Target, the PH domain of human Dok-7: AALVEGQVKLRDGKKWKSRWLVLRKPSPVADCLLMLVYKDKSERIKGLRERSSLTLEDICGLEPGLPYEGLVHTLAIVCLSQAIMLGFDSHEAMCAWDARIRYALG

Starting antibody Fv: VH: QVQLVQSGAEVKKPGASVKVSCKAFGYGPTFGVIHWVRQAPGQGLEWVGWIDLKKGETNYAQKFQGRVTMTRDTSISTAYMELSRLRSDDTAVYYCARPSLTPRRSLIWGQGTMVTVSS VL: DIQMTQSPSSVSASVGDRVTIACRASESISNYLNWYQQRPGKAPQLLIYAASSLESGVPSRFSGSGSGTDFTLTINSLQPEDFATYYCQQSRGKPFTFGGGTKLEIK

Modelled complex:
Amino acid sequence: AALVEGQVKLRDGKKWKSRWLVLRKPSPVADCLLMLVYKDKSERIKGLRERSSLTLEDICGLEPGLPYEGLVHTLAIVCLSQAIMLGFDSHEAMCAWDARIRYALG
Amino acid sequence: QVQLVQSGAEVKKPGASVKVSCKAFGYGPTFGVIHWVRQAPGQGLEWVGWIDLKKGETNYAQKFQGRVTMTRDTSISTAYMELSRLRSDDTAVYYCARPSLTPRRSLIWGQGTMVTVSS
Amino acid sequence: DIQMTQSPSSVSASVGDRVTIACRASESISNYLNWYQQRPGKAPQLLIYAASSLESGVPSRFSGSGSGTDFTLTINSLQPEDFATYYCQQSRGKPFTFGGGTKLEIK
């Protein structure tokens, strides 16, 4: 089951890309996250294959609110080997994702 | 936009210490990790260790245990690597690096700092 | 630590040639394998991540394949700008480790 999902901006290289993201834990006791990336909600609901997937292991930090590349409602998920930057349309959306992810990671 | 800028080249004598700085621009000056990697002339890349910017926790490659110290100053967005008891085989370019802000499992690298150890 | 073994250590080739570079991990790293290109005097730059995915802006003449322990970087139809040193790097285990590099020289 998804921990959180929705249409967000995902930083990919030099661009923000609008994507439907699904974050979930591989198991209830996992301390990592699986991130599935779809173009939009329609692809997710139709059961189309995700455009990409990524396992977020060794999560070091979760930082909301870092102004970045024209967006201010952002959430960084930083791991030892990678970092993910998400952008949101509202402070409320950012906070909801931050809270859900923090709770799930303990 | 994310950029790491390192201090300038250093020339040192055997037995001395060197402290290389790495200033972070763009995102996360107070969180995340900074890796240090070196490259001796004509040689490959060698991981030295990492520091967690928020907690200050470090992990050093066994080869450097006891000779390397990594620190940070979050007020100026800067990480440091100090290598002591320098030997001629410590001559190398020292790079800092941090995870990219993409789902790519890759690093963003500083420009490198040449450290030359000679008698 | 996970040891990465790269071969060959160097290769001499001409513009237009096809070159293949191998990388072997001492234990399974799934697809957690990156390829970097390093030009003289510059920091390494990412070419391929997740074993086979091209970084944005990387020409399609570069390709990567493999999973588990054995990986390959292939460059089709070499161009003058491709003469550089190539490194594989695993991001499965801690610490990160790199292959010894493959220097690609113009013939």

Antibody residues carry the prefix H: (heavy chain) or L: (light chain), and unprefixed residues belong to Dok-7. Numbering is sequential along each chain. Every structure and outcome described here came from computation, and no binding was measured.

The site comprised strand residues, including Leu10–Asp12, Leu54, Cys60, Glu63, Val78 and Ala83–Met85, and adjoining loops. In the starting model, H:Phe31 lay against Glu63, Leu66, Ala76 and Val78. H:Val33, H:Trp50 and L:Lys94 gathered around Leu80, whose backbone hydrogen-bonded to H:His35. CDR-H3 ran along Ser81–Ala83, and salt bridges joined H:Lys54 to Glu63, H:Arg104 to Asp12 and L:Arg92 to Glu57. Each mutant was compared with its parent, the best design up to that point.

The CDR-H3 mutant H:Thr102→Asp, H:Pro103→Asp scored far above the starting design. H:Thr102 had rested on Asp12 and paired its backbone with that of Ala83, while H:Pro103 had only grazed the target. H:Asp102 instead formed a salt bridge with Arg11, hydrogen-bonded to Tyr68, lay against Lys14 and Tyr68, and paired its backbone with Gly13 and Lys14. H:Asp103 bonded to the Gly13 backbone, despite the like charge of nearby Asp12. Elsewhere, H:Ser100 lost its backbone bond to Ala83, H:Arg104 reached Ile84, and L:Tyr32 gained a hydrogen bond to Glu57. The loop appeared to have found a better fit on the basic Arg11–Lys14 segment, although neither mutation was tested alone. Both were carried forward.

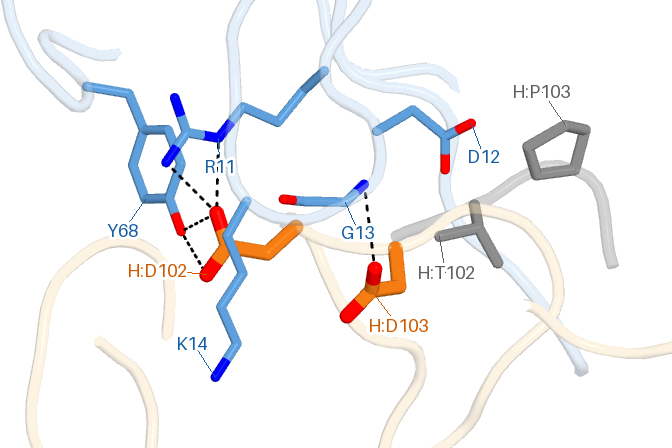
H:Thr102→Asp and H:Pro103→Asp, with the old binder laid onto the new pose, old side chains in gray, new ones in orange, and target residues Arg11–Lys14 and Tyr68 in blue. The close-ups each come from a single predicted structure, whose polar contacts are dashed; the description keeps to bonds found in a majority of the models.

With H:Pro99→Met and H:Asp102→Gln, the design ranked far lower than the parent. H:Pro99 had sat against Ser81, Gln82 and Ala83, but the mutant could not be placed reliably, leaving its contacts unknown. Glutamine lacks the charge for a salt bridge with Arg11, and methionine removes proline's backbone restraint, so either could have unsettled CDR-H3.

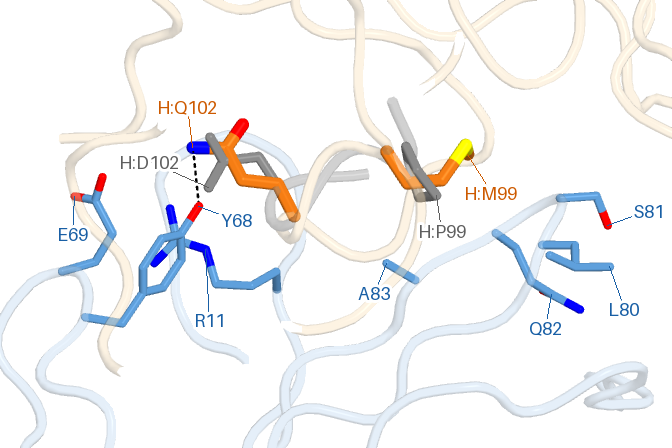
H:Asp102→Gln and H:Pro99→Met, shown with Arg11, Tyr68, Glu69 and Leu80–Ala83.

Combining H:Tyr27→Phe with H:Asp102→Pro made the modelled interaction much weaker. No dependable pose emerged. In the parent, H:Tyr27 of CDR-H1 had made no stable contact, which made H:Asp102 the likelier loss. Proline has neither a carboxylate nor a backbone NH, and it plausibly suited a position that used both side chain and backbone poorly.

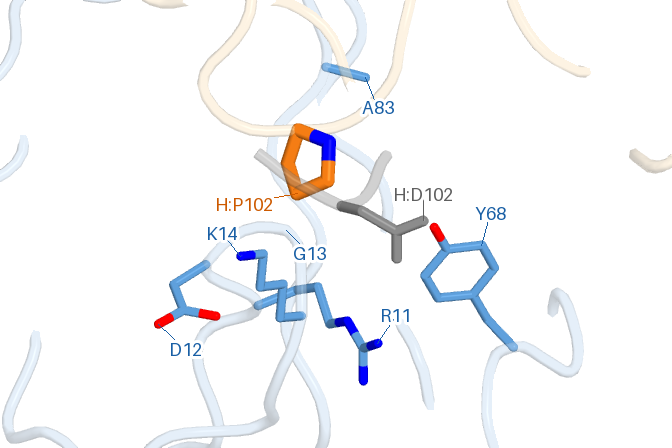
H:Asp102→Pro, shown with Arg11–Lys14, Tyr68 and Ala83.

The mutant carrying H:Gly28→Ser, H:Asp102→Glu and H:Asp103→Pro scored far below the parent. H:Glu102 kept the Arg11 salt bridge and the Tyr68 hydrogen bond, but lay near acidic Glu69 and no longer paired with the backbone of Gly13 and Lys14. H:Pro103 touched Arg11 instead of bonding to Gly13, and H:Ser28 made no stable contact where glycine had brushed Leu66. H:Arg105 also came close to the like charge of Lys14, while H:Pro99 left Ala83 and H:Arg104 left Ile84. Keeping the acidic side chain was thus not enough, which suggested that the backbone geometry of the loop mattered too.

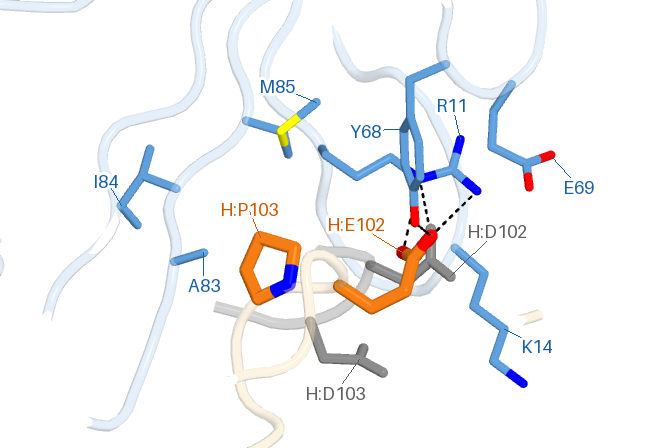
H:Asp102→Glu and H:Asp103→Pro, shown with Arg11, Lys14, Tyr68, Glu69 and Ala83–Met85.

H:Asp102→Ser together with H:Arg104→Pro also ranked far lower. H:Arg104 had lain across Leu10, Asp12 and Ile84 while pairing with the charge of Asp12. The new pose was too uncertain to interpret, but serine cannot form a salt bridge with Arg11, and proline may have distorted the loop.

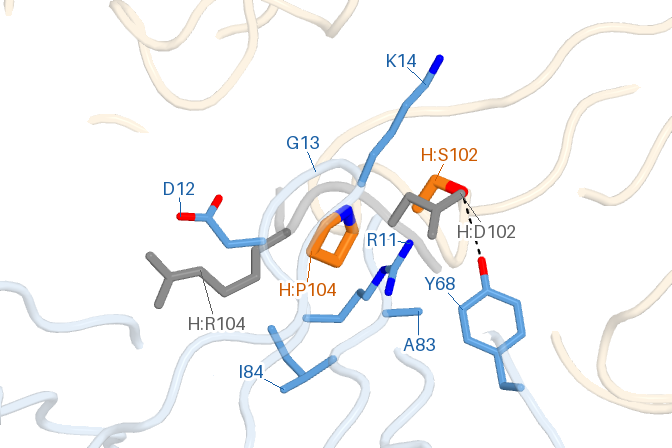
H:Arg104→Pro and H:Asp102→Ser, shown with Arg11–Lys14, Tyr68, Ala83 and Ile84.

After H:Gly28→Tyr, H:Trp50→Leu and H:Asp102→Ile, the modelled interaction became much weaker. The antibody had no well-defined position on the target. Isoleucine could not reproduce the polar side-chain bonds of H:Asp102, leucine offered Leu80 less surface than the tryptophan of CDR-H2, and tyrosine added bulk where glycine had been near Leu66. Any of these could have contributed.

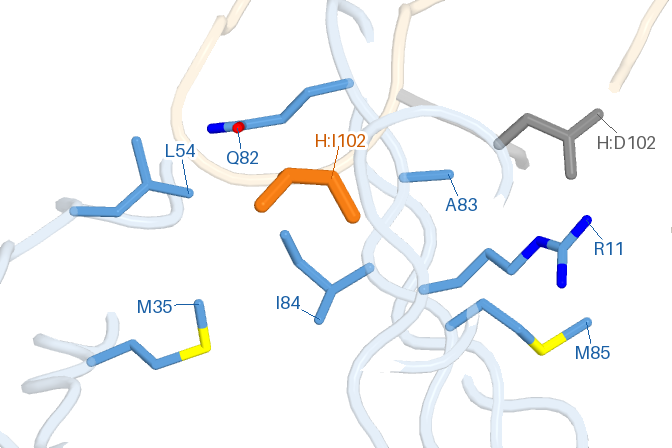
H:Asp102→Ile, with the mutant laid onto the parent's pose beside Arg11, Met35, Leu54 and Gln82–Met85.

The mutant H:Asp52→Asn, H:Arg104→Ile, H:Leu107→Phe scored above the parent. In CDR-H2, H:Asn52 hydrogen-bonded to the backbone of Cys60, a residue the aspartate had scarcely reached. H:Ile104 gave up the salt bridge but stayed against Leu10, Asp12 and Ile84, and bonded to Asp12 through its own backbone. H:Phe107 settled onto Ser81, which leucine had only skimmed, while H:Pro99 lost that contact. An amide donor, a nonpolar side chain beside Leu10 and Ile84, and a broad ring could each have helped. All three mutations entered the new parent.

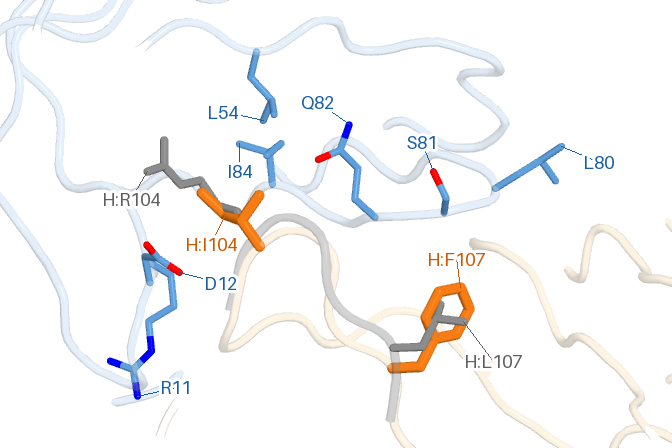
H:Arg104→Ile and H:Leu107→Phe, shown with Arg11, Asp12, Leu54, Leu80–Gln82 and Ile84.

H:Lys54→Arg with L:Asn31→Asp left the ranking essentially unchanged. Arginine preserved the CDR-H2 salt bridge to Glu63, and the CDR-L1 position had no stable contact before or after. L:Arg92 paired with Glu57 and L:Phe96 met Ser81, without evident benefit. The parent was retained.

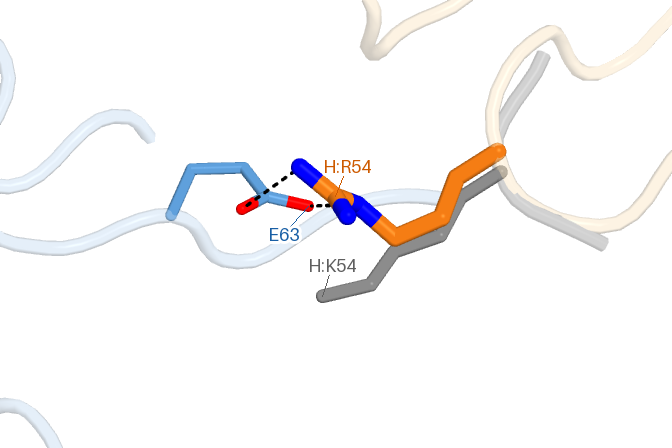
H:Lys54→Arg, shown with Glu63.

Introducing H:Asp102→Tyr and H:Ile104→Ser dropped the design far below the parent. H:Tyr102 lay against Arg11 and Asp12 and paired its backbone with Ala83, much as the original threonine had. The Arg11 salt bridge and the bonds to Gly13, Lys14 and Tyr68 disappeared, including the one from H:Asp103. H:Ser104 merely grazed Gln82, leaving Leu10 and Ile84. The loss of the polar network, of the nonpolar packing, or of both probably accounted for the decline.

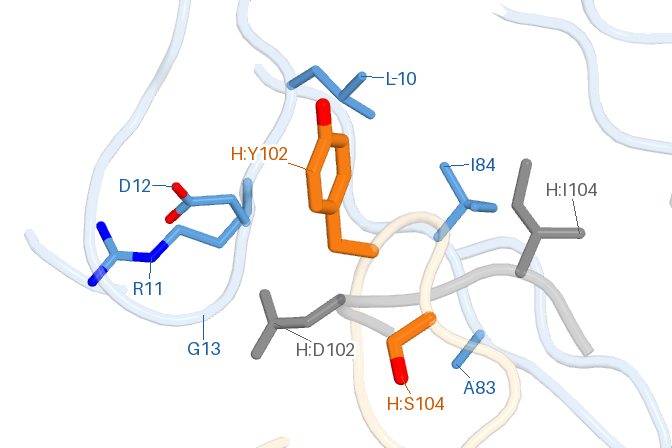
H:Asp102→Tyr and H:Ile104→Ser, with the old binder laid onto the new pose beside Leu10–Gly13, Ala83 and Ile84.

The mutations H:Phe31→Leu, H:Pro99→Phe and H:Leu101→Ser greatly weakened the modelled interaction. In the parent, H:Phe31 had covered the patch around Leu66 and Val78, H:Pro99 had met Gln82 and Ala83, and H:Leu101 had leaned on Tyr68. The mutant gave no trustworthy pose, so lost hydrophobic surface and crowding near Gln82 remained only possible explanations.

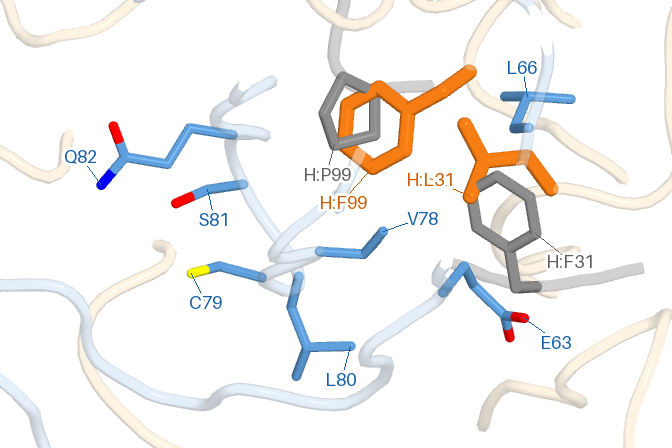
H:Phe31→Leu and H:Pro99→Phe, shown with Glu63, Leu66 and Val78–Gln82.

Paired with L:Ser53→Asn, H:Lys54→Arg scored about level with the parent. The Glu63 salt bridge persisted, L:Phe96 gained contact with Ser81, and neither serine nor asparagine in CDR-L2 engaged the target consistently. This mutant was not carried forward.

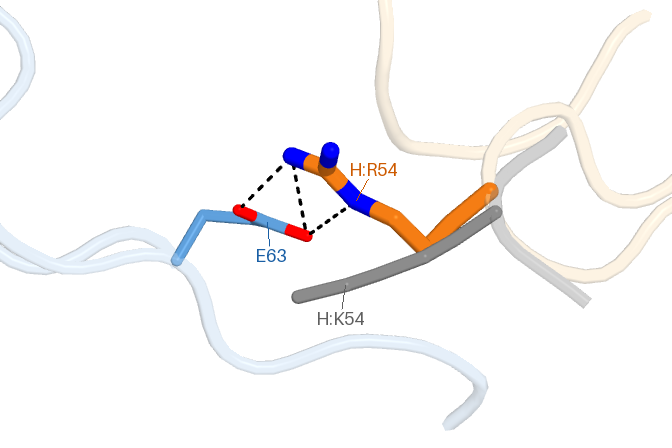
H:Lys54→Arg beside Glu63 of the target.

The mutant H:Pro29→Ser, H:Lys54→Arg ranked about the same as the parent. The CDR-H1 position made no lasting contact in either form, and arginine again stood in for lysine at Glu63. The contacts of L:Arg92 with Glu57 and L:Phe96 with Ser81 reappeared to no clear effect, and the parent was kept.

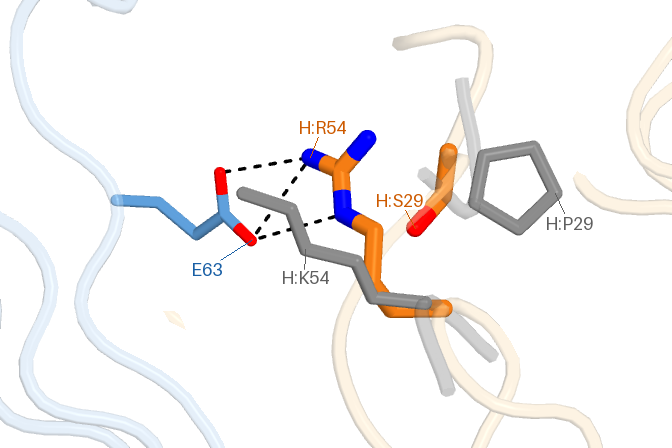
H:Lys54→Arg and H:Pro29→Ser, shown with Glu63.

With H:Ser100→Leu and H:Arg105→Asn, the design scored below the parent. H:Leu100, like serine, only brushed Ala83. H:Arg105 had stretched along Leu54 and Gln82 and hydrogen-bonded to the latter, whereas asparagine hardly reached either. The shorter side chain was the likelier cause, although the two mutations were not separated.

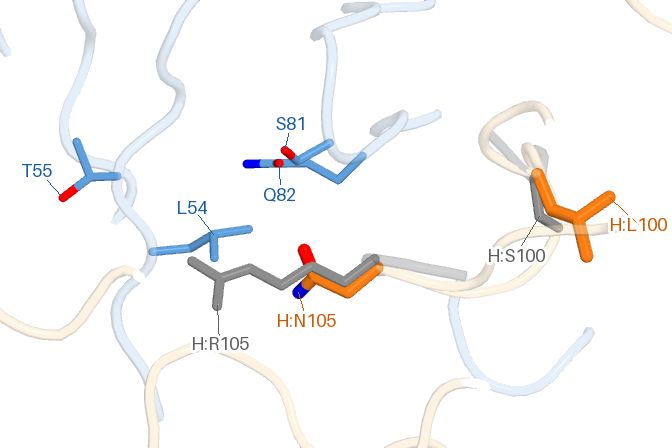
H:Arg105→Asn and H:Ser100→Leu, shown with Leu54, Thr55, Ser81 and Gln82.

H:Pro99→Ala, H:Ser100→Met and L:Tyr32→Phe together ranked far lower than the parent. The predicted complex was too uncertain for new contacts to be assigned. Phenylalanine lacks the hydroxyl with which L:Tyr32 presumably bonded to Glu57, while alanine and methionine may have reshaped CDR-H3 beside Gln82 and Ala83.

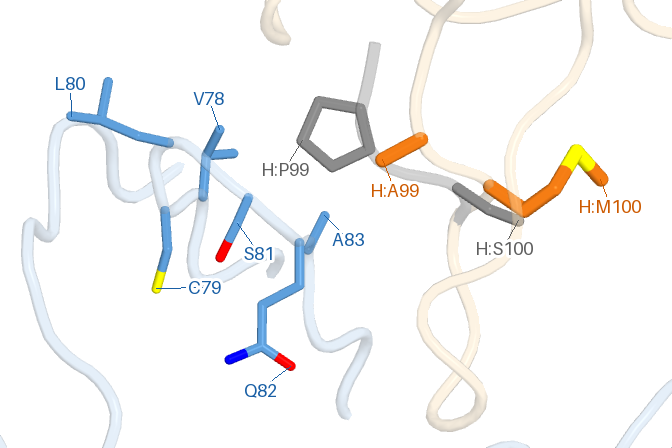
H:Pro99→Ala and H:Ser100→Met, shown with Val78–Ala83.

When H:Lys54→Arg was combined with L:Pro95→Arg, the modelled interaction became stronger. H:Arg54 kept the Glu63 salt bridge, and the CDR-L3 position made no stable target contact as either proline or arginine, so the contacts did not explain the gain. Because the other mutants containing H:Lys54→Arg had scored level with this parent, an indirect effect of L:Arg95, alone or with H:Arg54, seemed likely. Both mutations were kept.

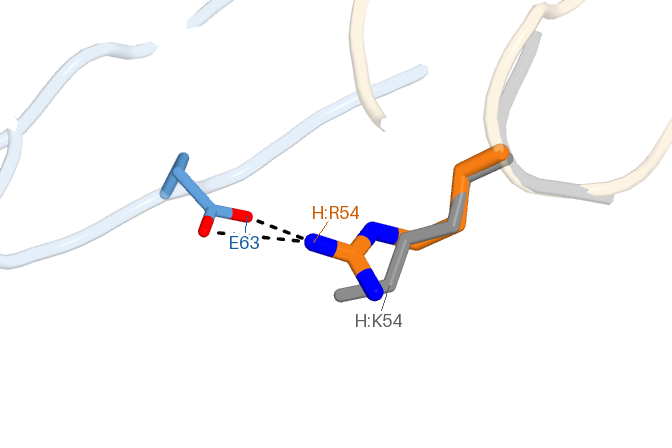
H:Lys54→Arg next to Glu63.

This mutant was the best design overall. It ranked far higher than the start and had a confidently predicted interface. It carried H:Asp52→Asn, H:Lys54→Arg, H:Thr102→Asp, H:Pro103→Asp, H:Arg104→Ile, H:Leu107→Phe and L:Pro95→Arg.

Final antibody Fv: VH: QVQLVQSGAEVKKPGASVKVSCKAFGYGPTFGVIHWVRQAPGQGLEWVGWINLRKGETNYAQKFQGRVTMTRDTSISTAYMELSRLRSDDTAVYYCARPSLDDIRSFIWGQGTMVTVSS VL: DIQMTQSPSSVSASVGDRVTIACRASESISNYLNWYQQRPGKAPQLLIYAASSLESGVPSRFSGSGSGTDFTLTINSLQPEDFATYYCQQSRGKRFTFGGGTKLEIK

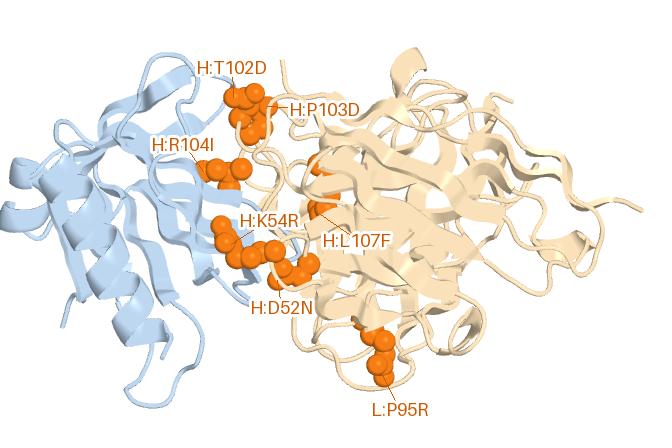
The whole final complex, with Dok-7 in pale blue, the antibody in pale orange, and side chains that differ from the start as orange spheres.

Overall, the predictions favored a CDR-H3 fitted to the Arg11–Lys14 segment, with H:Asp102 engaging Arg11, Tyr68 and the target backbone, and H:Asp103 bonding to Gly13. Around these, they favored a side chain at H:104 able to pack against Leu10 and Ile84, a long hydrogen-bonding one at H:105 beside Gln82, an aromatic ring at H:107 on Ser81, and an amide at H:52 for the Cys60 backbone. Lysine or arginine at H:54 served Glu63. The best models also retained H:Phe31 on the Leu66 and Val78 patch, H:Val33, H:His35 and H:Trp50 around Leu80, H:Leu101 on Tyr68, and L:Tyr32 on Glu57.

The predictions disfavored every mutant that replaced H:Asp102, even with glutamate, or H:Pro99, as well as those with serine or proline at H:104 or asparagine at H:105. Because mutations were always made in groups, these preferences for individual positions remained inferences.